Designing a minibinder against competence protein ComG

The target is competence protein ComG from Clostridiaceae, possibly a single domain of it.

Target sequence: MMEMMFYIVLSVFLMGAFTRLYSGIIVDYKENITFLKHTDYAYRAFEVMKVDFYTHTEAFALNADELQIRKSDYITGNEIILKQRDRRLVYQFGTTIQVLCHDVEDVNMRIFGEVLMIELVFSDVTYERSFKIGK

Starting binder sequence: MSIKEKMEELMKIVREEFEKNFGKDFSSKEEAKELRSPFSVWLPAEFPDYDFMFVYVNGELYDISIELAEKED

Structure prediction before any mutation:
Amino acid sequence: MMEMMFYIVLSVFLMGAFTRLYSGIIVDYKENITFLKHTDYAYRAFEVMKVDFYTHTEAFALNADELQIRKSDYITGNEIILKQRDRRLVYQFGTTIQVLCHDVEDVNMRIFGEVLMIELVFSDVTYERSFKIGK
Amino acid sequence: MSIKEKMEELMKIVREEFEKNFGKDFSSKEEAKELRSPFSVWLPAEFPDYDFMFVYVNGELYDISIELAEKED
Repeated sequence: MMEMMFYIVLSVFLMGAFTRLYSGIIVDYKENITFLKHTDYAYRAFEVMKVDFYTHTEAFALNADELQIRKSDYITGNEIILKQRDRRLVYQFGTTIQVLCHDVEDVNMRIFGEVLMIELVFSDVTYERSFKIGK
Repeated sequence: MSIKEKMEELMKIVREEFEKNFGKDFSSKEEAKELRSPFSVWLPAEFPDYDFMFVYVNGELYDISIELAEKED
């Protein structure tokens, strides 16, 4: 009789402890996956930007949270626009849109001297990357 | 001065800035610059041959990484 009461109390305690442990593992796993996803998104987007910015780019101009990029090999004067559109970072070439990065909360850009700084804000992590825009 | 010596100097400076700022909360942007930290302005300006990446997790400085700004060559 006393033994059955003891086992019942112990069993309830053990189930509670196991549930808390399991929930903690699941939360950590989801947080790690989200972090890895955003890391991948940021690094891929920055790599595309690096290659493009450092290839035949003549000038940068920041206007109302949109980065205008003038390529030296474009004669028609069509400028490339880098901007945030909802939760995405996009390149716009006239009417064509290429998505560079998904799931961003904010994109911030600043030019100071010969440096362009681009900040990608995700829910859990923020990346700021500099680019040389001078000589 | 050799490329190796220049890189060693830069790595020392970056390490010092990282250690000085590790764990500091940069959730608030620098008002005048609208960036998270003042070193994210002066490091790229002082070392224009390099691209920098600054990583913040939950508003706290997590990493500073360096890459040669390759426009060429």

Nothing here is measured in a laboratory; every structure and every outcome is a computed prediction.

Design 1. Problem: Is predicted binding lower or higher with leucine in place of Tyr56, on the binder's first strand? Solution: Lower, so the starting sequence remains the baseline, the best design so far. Both residues pair their backbone with target Thr126 and rest against it and target Glu128, but only tyrosine hydrogen-bonds to Glu128. Leucine has neither a hydroxyl nor a broad ring, and either absence could matter.

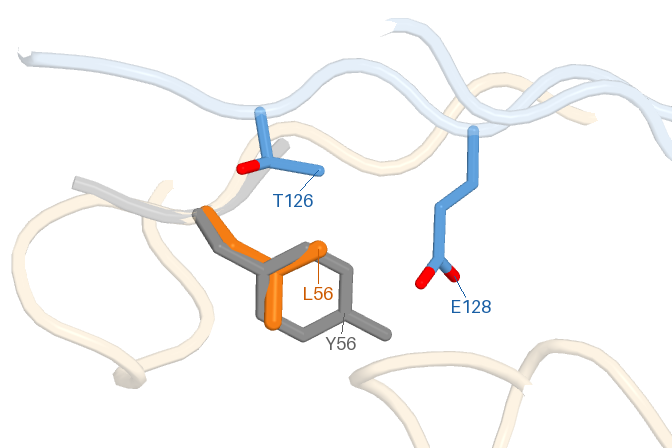
Leucine (orange) in place of binder Tyr56 (gray), with target Thr126 and Glu128 in blue. In every panel, a dashed line is a polar contact in that particular model; the description keeps to bonds found in a majority of the models.

Design 2. Problem: Would leucine in place of Lys71, in the binder's tail, likely compromise its hold? Solution: Unlikely; the predicted hold is about the same, and the baseline stands. Lysine touches target Tyr54 and hydrogen-bonds to the backbone of target Gly134. Leucine gives up that bond but lies against target Lys50, Val51 and Tyr54, while the backbones of binder Leu68 and Glu70 bond to Lys50. The gains and the loss may cancel.

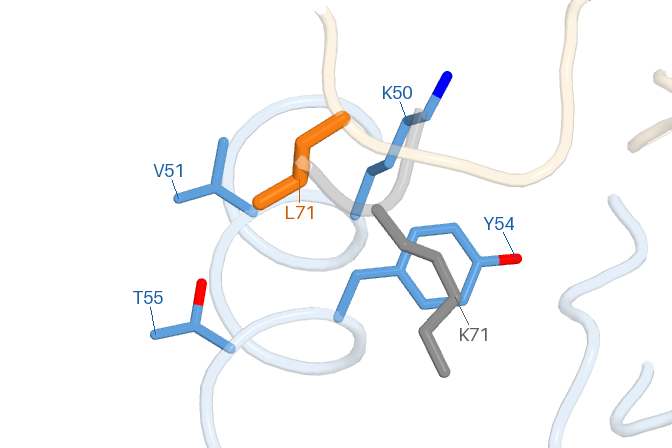
Leucine in place of binder Lys71, the old binder overlaid on the new pose, with target Lys50, Val51, Tyr54 and Thr55.

Design 3. Problem: Should a binder with glutamate in place of Lys29 and leucine in place of Phe52 bind worse than the baseline? Solution: Yes, it is predicted to bind worse. Position 29, on the second helix, loses its salt bridge to target Glu119, as a charge reversal would suggest. Position 52, on the first strand, keeps its backbone bonds to target Ser130, and binder Ser40 gains a hydrogen bond to target Arg110. The bridge is the visible loss, but either mutation could be responsible.

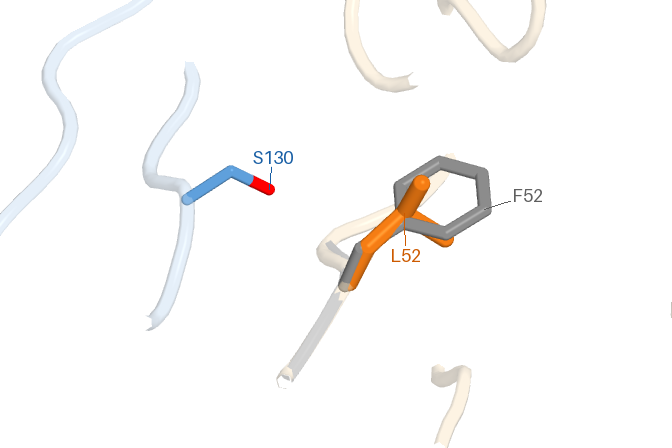
Leucine in place of binder Phe52, beside target Ser130.

Design 4. Problem: Is binding expected to fall or rise with arginine in place of binder Pro48 and tryptophan in place of Tyr62? Solution: To fall steeply, and no reliable complex emerges. Pro48, in a loop, only grazes target Lys132, and Tyr62, on the second strand, only grazes target Phe35. Such light contacts do not explain the drop; losing a rigid proline or adding a larger ring might disturb the binder's own shape.

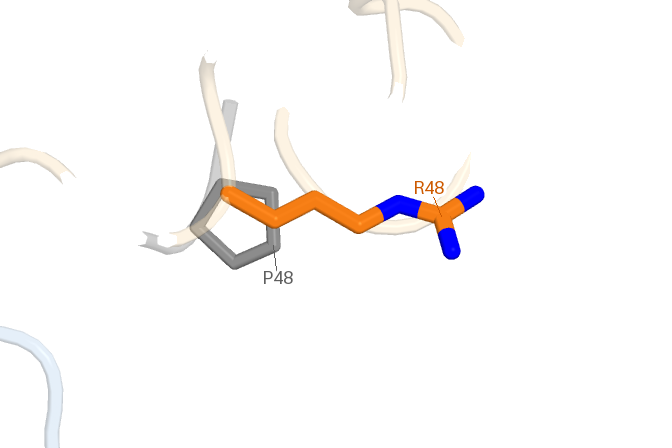
Arginine in place of binder Pro48, with no target residue near enough to draw.

Design 5. Problem: Would asparagine in place of Arg36, on the binder's second helix, loosen its hold? Solution: Yes, the modelled hold weakens. Arginine forms a salt bridge with target Glu119, leans on target Thr126 and makes a backbone hydrogen bond with target Glu128. Asparagine keeps no lasting contact, and binder Phe54 also stops packing against Glu128. Reach and positive charge both appear useful here.

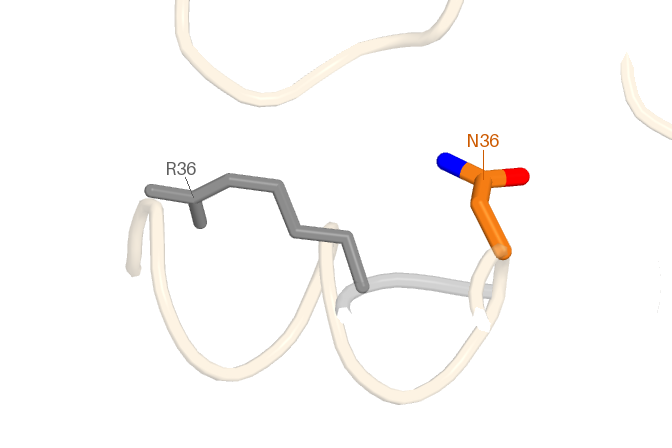
Asparagine in place of binder Arg36, the old binder overlaid on the new pose, with no target residue near enough to draw.

Design 6. Problem: Should a binder with glutamine in place of Ser40 and tyrosine in place of Phe54 fare worse than the baseline? Solution: Yes, its predicted binding is weaker. On the second helix, glutamine turns serine's faint contacts into hydrogen bonds with target Arg110 and Glu128. On the first strand, tyrosine keeps the contacts with Glu128 and adds target Met117. Yet binder Asp49 and Ala69 both lose target Lys132. Local gains need not improve the whole interface.

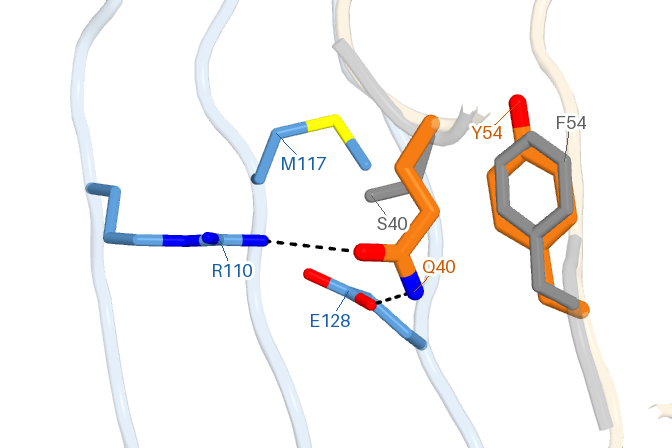
Glutamine in place of binder Ser40 and tyrosine in place of Phe54, with target Arg110, Met117 and Glu128.

Design 7. Problem: Is computed binding lower or higher with asparagine in place of binder Asp51 and isoleucine in place of Glu70? Solution: Much lower. Asp51, on the first strand, hydrogen-bonds to target Tyr54 and forms a salt bridge with target Arg129. Neutral asparagine keeps the bond and gains one to the backbone of target Lys132, but loses the bridge. In the tail, isoleucine settles against target Lys50 and Tyr54, while binder Lys71 loses its contacts. The missing charge at 51 is a plausible cause, though it is not tested alone.

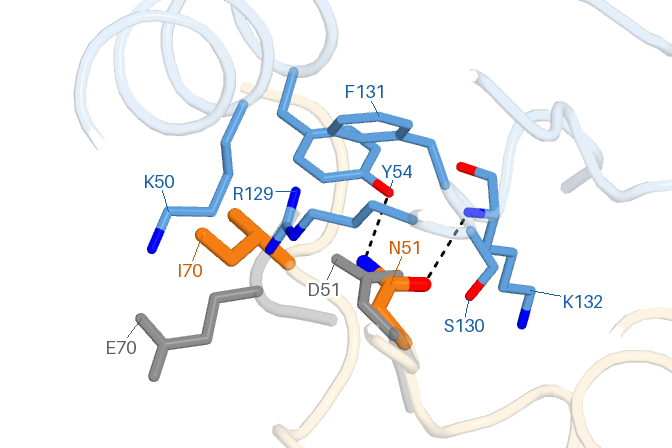
Asparagine in place of binder Asp51 and isoleucine in place of Glu70, with target residues including Lys50, Tyr54 and Arg129.

Design 8. Problem: Would isoleucine in place of Ser40 and glutamate in place of Asp49 compromise the binder's hold? Solution: Yes, a weaker hold is predicted. Isoleucine packs against target Met117, which serine only brushes, but the longer acid at loop position 49 loses the salt bridge to target Lys132. Binder Lys33 gains a bridge to target Glu119, while the first strand sheds contacts with target Tyr127 and Glu128. That loosening may outweigh the gains.

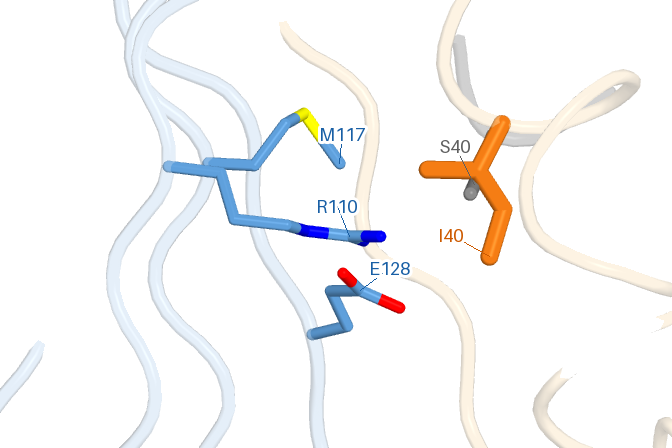
Isoleucine in place of binder Ser40, with target Arg110, Met117 and Glu128.

Design 9. Problem: Should a binder with glutamate in place of Val55 and isoleucine in place of Glu70 bind worse than the baseline? Solution: Yes, according to the prediction. On the first strand, glutamate keeps valine's contact with target Tyr127, adds a hydrogen bond to it and reaches target Val125. Position 70 still only skims target Tyr54, and binder Asp49 loses its salt bridge. Placing a charge against a largely nonpolar patch may cost more than the new bond repays.

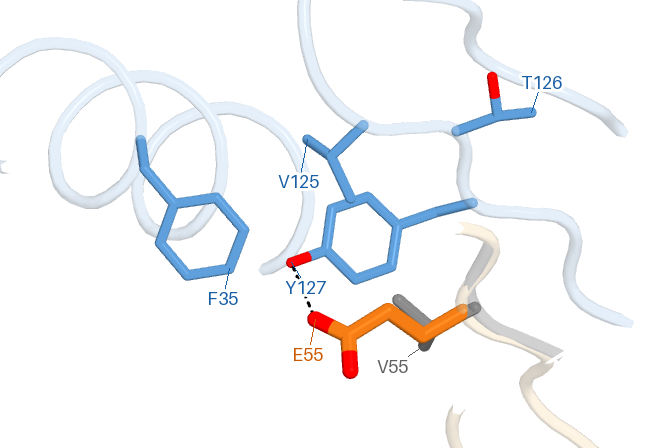
Glutamate in place of binder Val55, with target Phe35, Val125, Thr126 and Tyr127.

Design 10. Problem: Is predicted binding lower or higher with arginine in place of Met53, on the binder's first strand? Solution: Far lower, with no trustworthy placement of the binder. Methionine nestles among target Tyr43, Phe46, Tyr127 and Arg129. This mostly aromatic pocket suits a flexible, nonpolar side chain, whereas arginine would presumably bury a positive charge beside another.

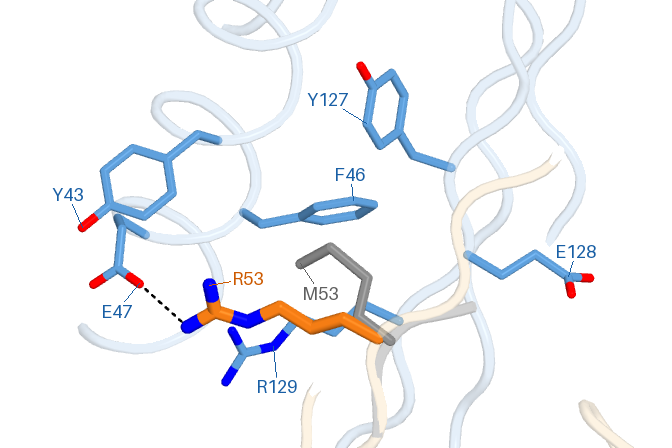
Arginine in place of binder Met53, with target residues including Tyr43, Phe46, Tyr127 and Arg129.

Design 11. Problem: Would leucine in place of Asp51 and tyrosine in place of Glu70 weaken the binder's hold? Solution: Yes, severely in the prediction, which yields no dependable complex. Leucine can supply neither aspartate's hydrogen bond to target Tyr54 nor its salt bridge to target Arg129. Since Glu70 hardly meets the target, suspicion again falls on position 51, although both designs that alter it also alter 70.

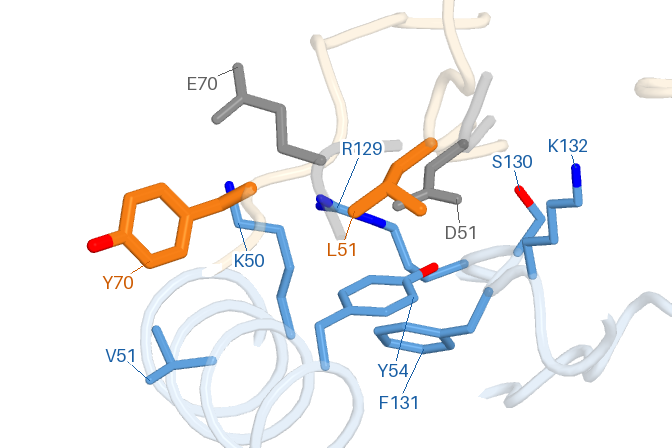
Leucine in place of binder Asp51 and tyrosine in place of Glu70, with target residues including Lys50, Tyr54 and Arg129.

Design 12. Problem: Should a binder with histidine in place of Pro44, on the second helix, bind worse than the baseline? Solution: No, it is predicted to bind better, and it becomes the baseline. Proline touches target Val115 and Ser130. Histidine keeps both, extends to target Phe131 and Lys132, and hydrogen-bonds to Ser130, so a larger polar ring seems to fill this site better. Binder Arg36 gains a salt bridge to target Glu128, and binder Ser37 meets target Phe112. Among the losses is binder Asp49's salt bridge, which therefore looks dispensable.

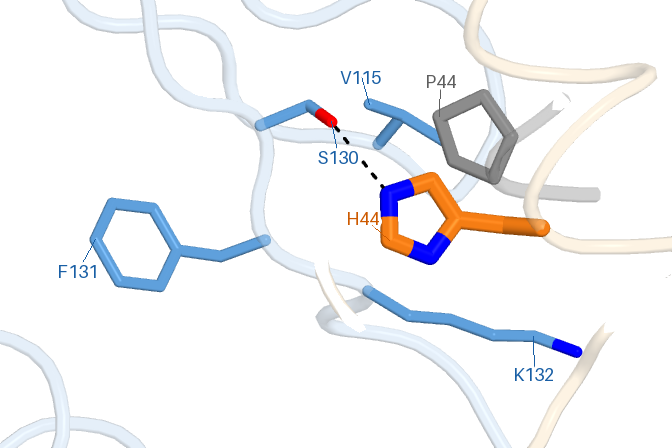
Histidine in place of binder Pro44, the old binder overlaid on the new pose, with target Val115, Ser130, Phe131 and Lys132.

Design 13. Problem: Is modelled binding lower or higher with glutamine in place of binder Glu67 and tyrosine in place of Asp73? Solution: Neither; it is essentially the same, and neither mutation is kept. On the second strand, glutamine gives up salt bridges to target Lys50 and Arg129 but also removes a like charge near target Glu47, perhaps an even trade. The terminal residue loses only a glancing contact with target His56.

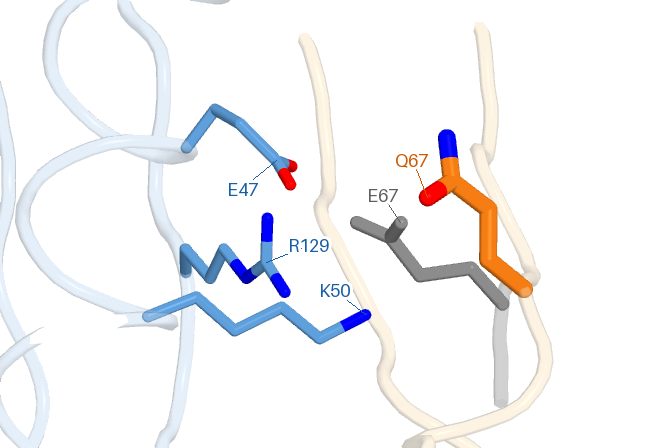
Glutamine in place of binder Glu67, with target Glu47, Lys50 and Arg129.

Design 14. Problem: Would lysine in place of Ser37 and methionine in place of Leu68 compromise the binder's hold? Solution: Unlikely; the computed hold stays about level, and the baseline is unchanged. On the second helix, lysine keeps serine's contact with target Phe112 and adds target Arg110, where like charges may offset the extra packing. Position 68, on the second strand, scarcely reaches target Lys50 either way.

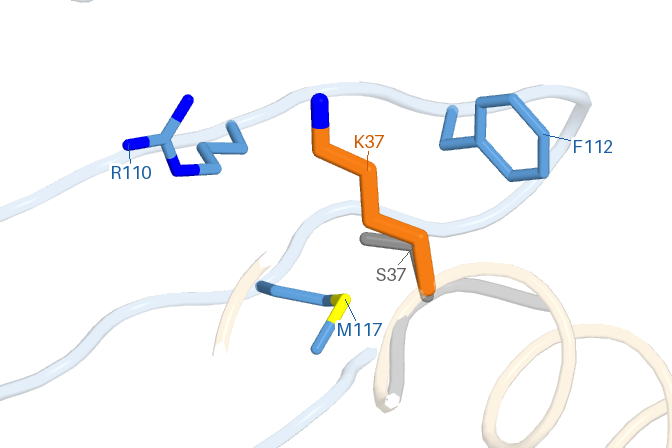
Lysine in place of binder Ser37, with target Arg110, Phe112 and Met117.

Design 15. Problem: Should a binder with arginine in place of Lys33 and asparagine in place of Ala69 fare worse than the baseline? Solution: No, better binding is predicted, and both mutations join His44 in the baseline. On the second helix, arginine preserves lysine's backbone hydrogen bond with target Arg110 and salt bridge to target Glu119, despite nearing Arg110's positive charge. In the tail, asparagine rests on target Tyr54, which alanine only brushes. That packing may help, but the two effects cannot be separated.

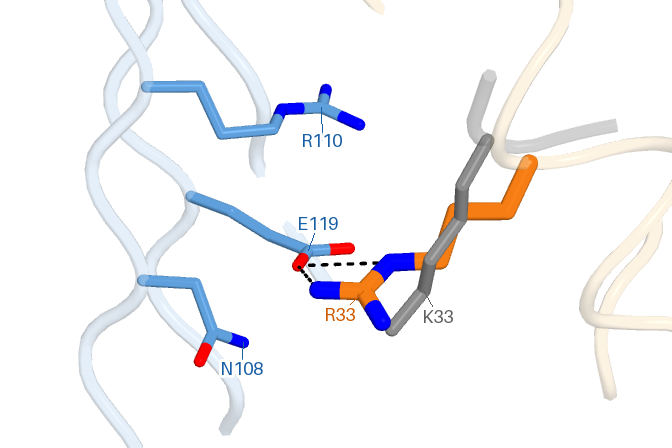
Arginine in place of binder Lys33, with target Asn108, Arg110 and Glu119.

Design 16. Problem: On this baseline, is predicted binding lower or higher with leucine in place of binder Tyr56? Solution: Lower. Leucine keeps the backbone pairing with target Thr126 and adds packing there, but binder Val57 and Tyr62 lose their respective contacts with target Val125 and Phe35. Tyrosine has no hydrogen bond to target Glu128 in this baseline, so that bond cannot explain both leucine results. Its ring may instead help position neighbouring residues.

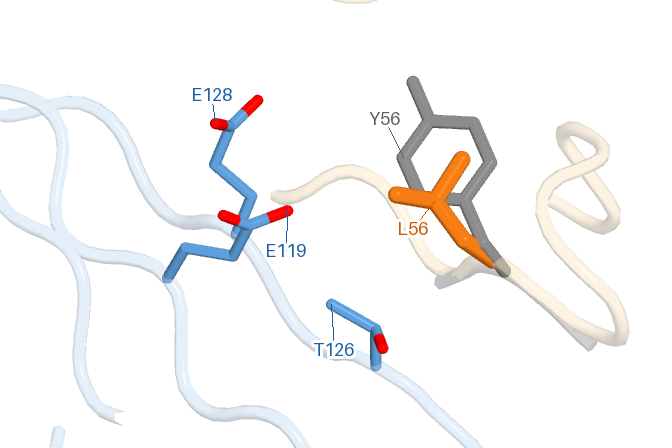
Leucine in place of binder Tyr56, with target Glu119, Thr126 and Glu128.

Design 17. Problem: Would lysine in place of Ser37 and methionine in place of Phe52 loosen the binder's hold? Solution: Yes, the predicted hold is far weaker. Position 37 still touches target Phe112, and 52 keeps its backbone bonds to target Ser130. However, binder Arg36 loses its bridge to target Glu119, and binder Pro38 and Ser40 come away from target Phe112 and Met117. Lys37 is tolerated in design 14, on an earlier baseline, so the change at 52 is the likelier cause; phenylalanine may brace the helix.

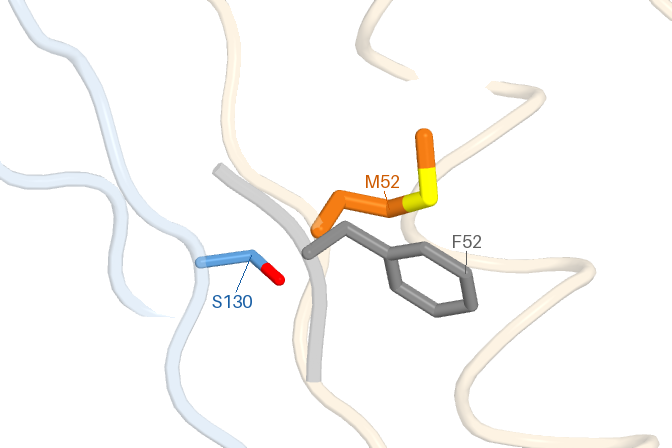
Methionine in place of binder Phe52, beside target Ser130.

The best overall is design 15, with arginine in place of Lys33, histidine in place of Pro44 and asparagine in place of Ala69. It is predicted to bind far better than the start, with a confidently modelled interface.

Final binder sequence: MSIKEKMEELMKIVREEFEKNFGKDFSSKEEARELRSPFSVWLHAEFPDYDFMFVYVNGELYDISIELNEKED

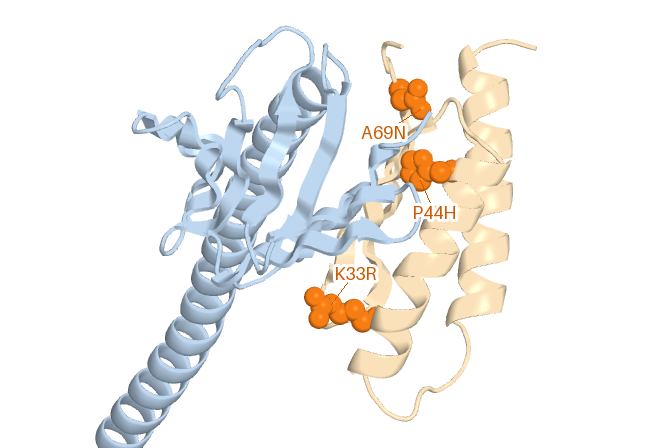
The final complex, with the target pale blue, the binder pale orange and side chains that differ from the start as orange spheres.

What, then, does this target want? The predictions favor a binder strand whose positions 52, 54 and 56 pair backbone to backbone with target Ser130, Glu128 and Thr126. Along it, they favor nonpolar Met53 in the aromatic pocket and a tyrosine at 56. Paired mutations suggest, less firmly, an acid at 51 for target Arg129 and Tyr54, phenylalanine at 52 and a nonpolar residue at 55.

On the binder's second helix, they favor long, positive Arg36 near target Glu119 and a hydrogen-bonding ring, His44, at target Ser130. Binder Arg33 and Asn69 are favored as a pair, while positions 67, 68, 71 and 73 appear more forgiving. The predictions argue against a positive charge at 53, a short neutral residue at 36, removing the acid at 51, trading the rings at 52 and 56 for aliphatic chains, and combining Arg48 with Trp62.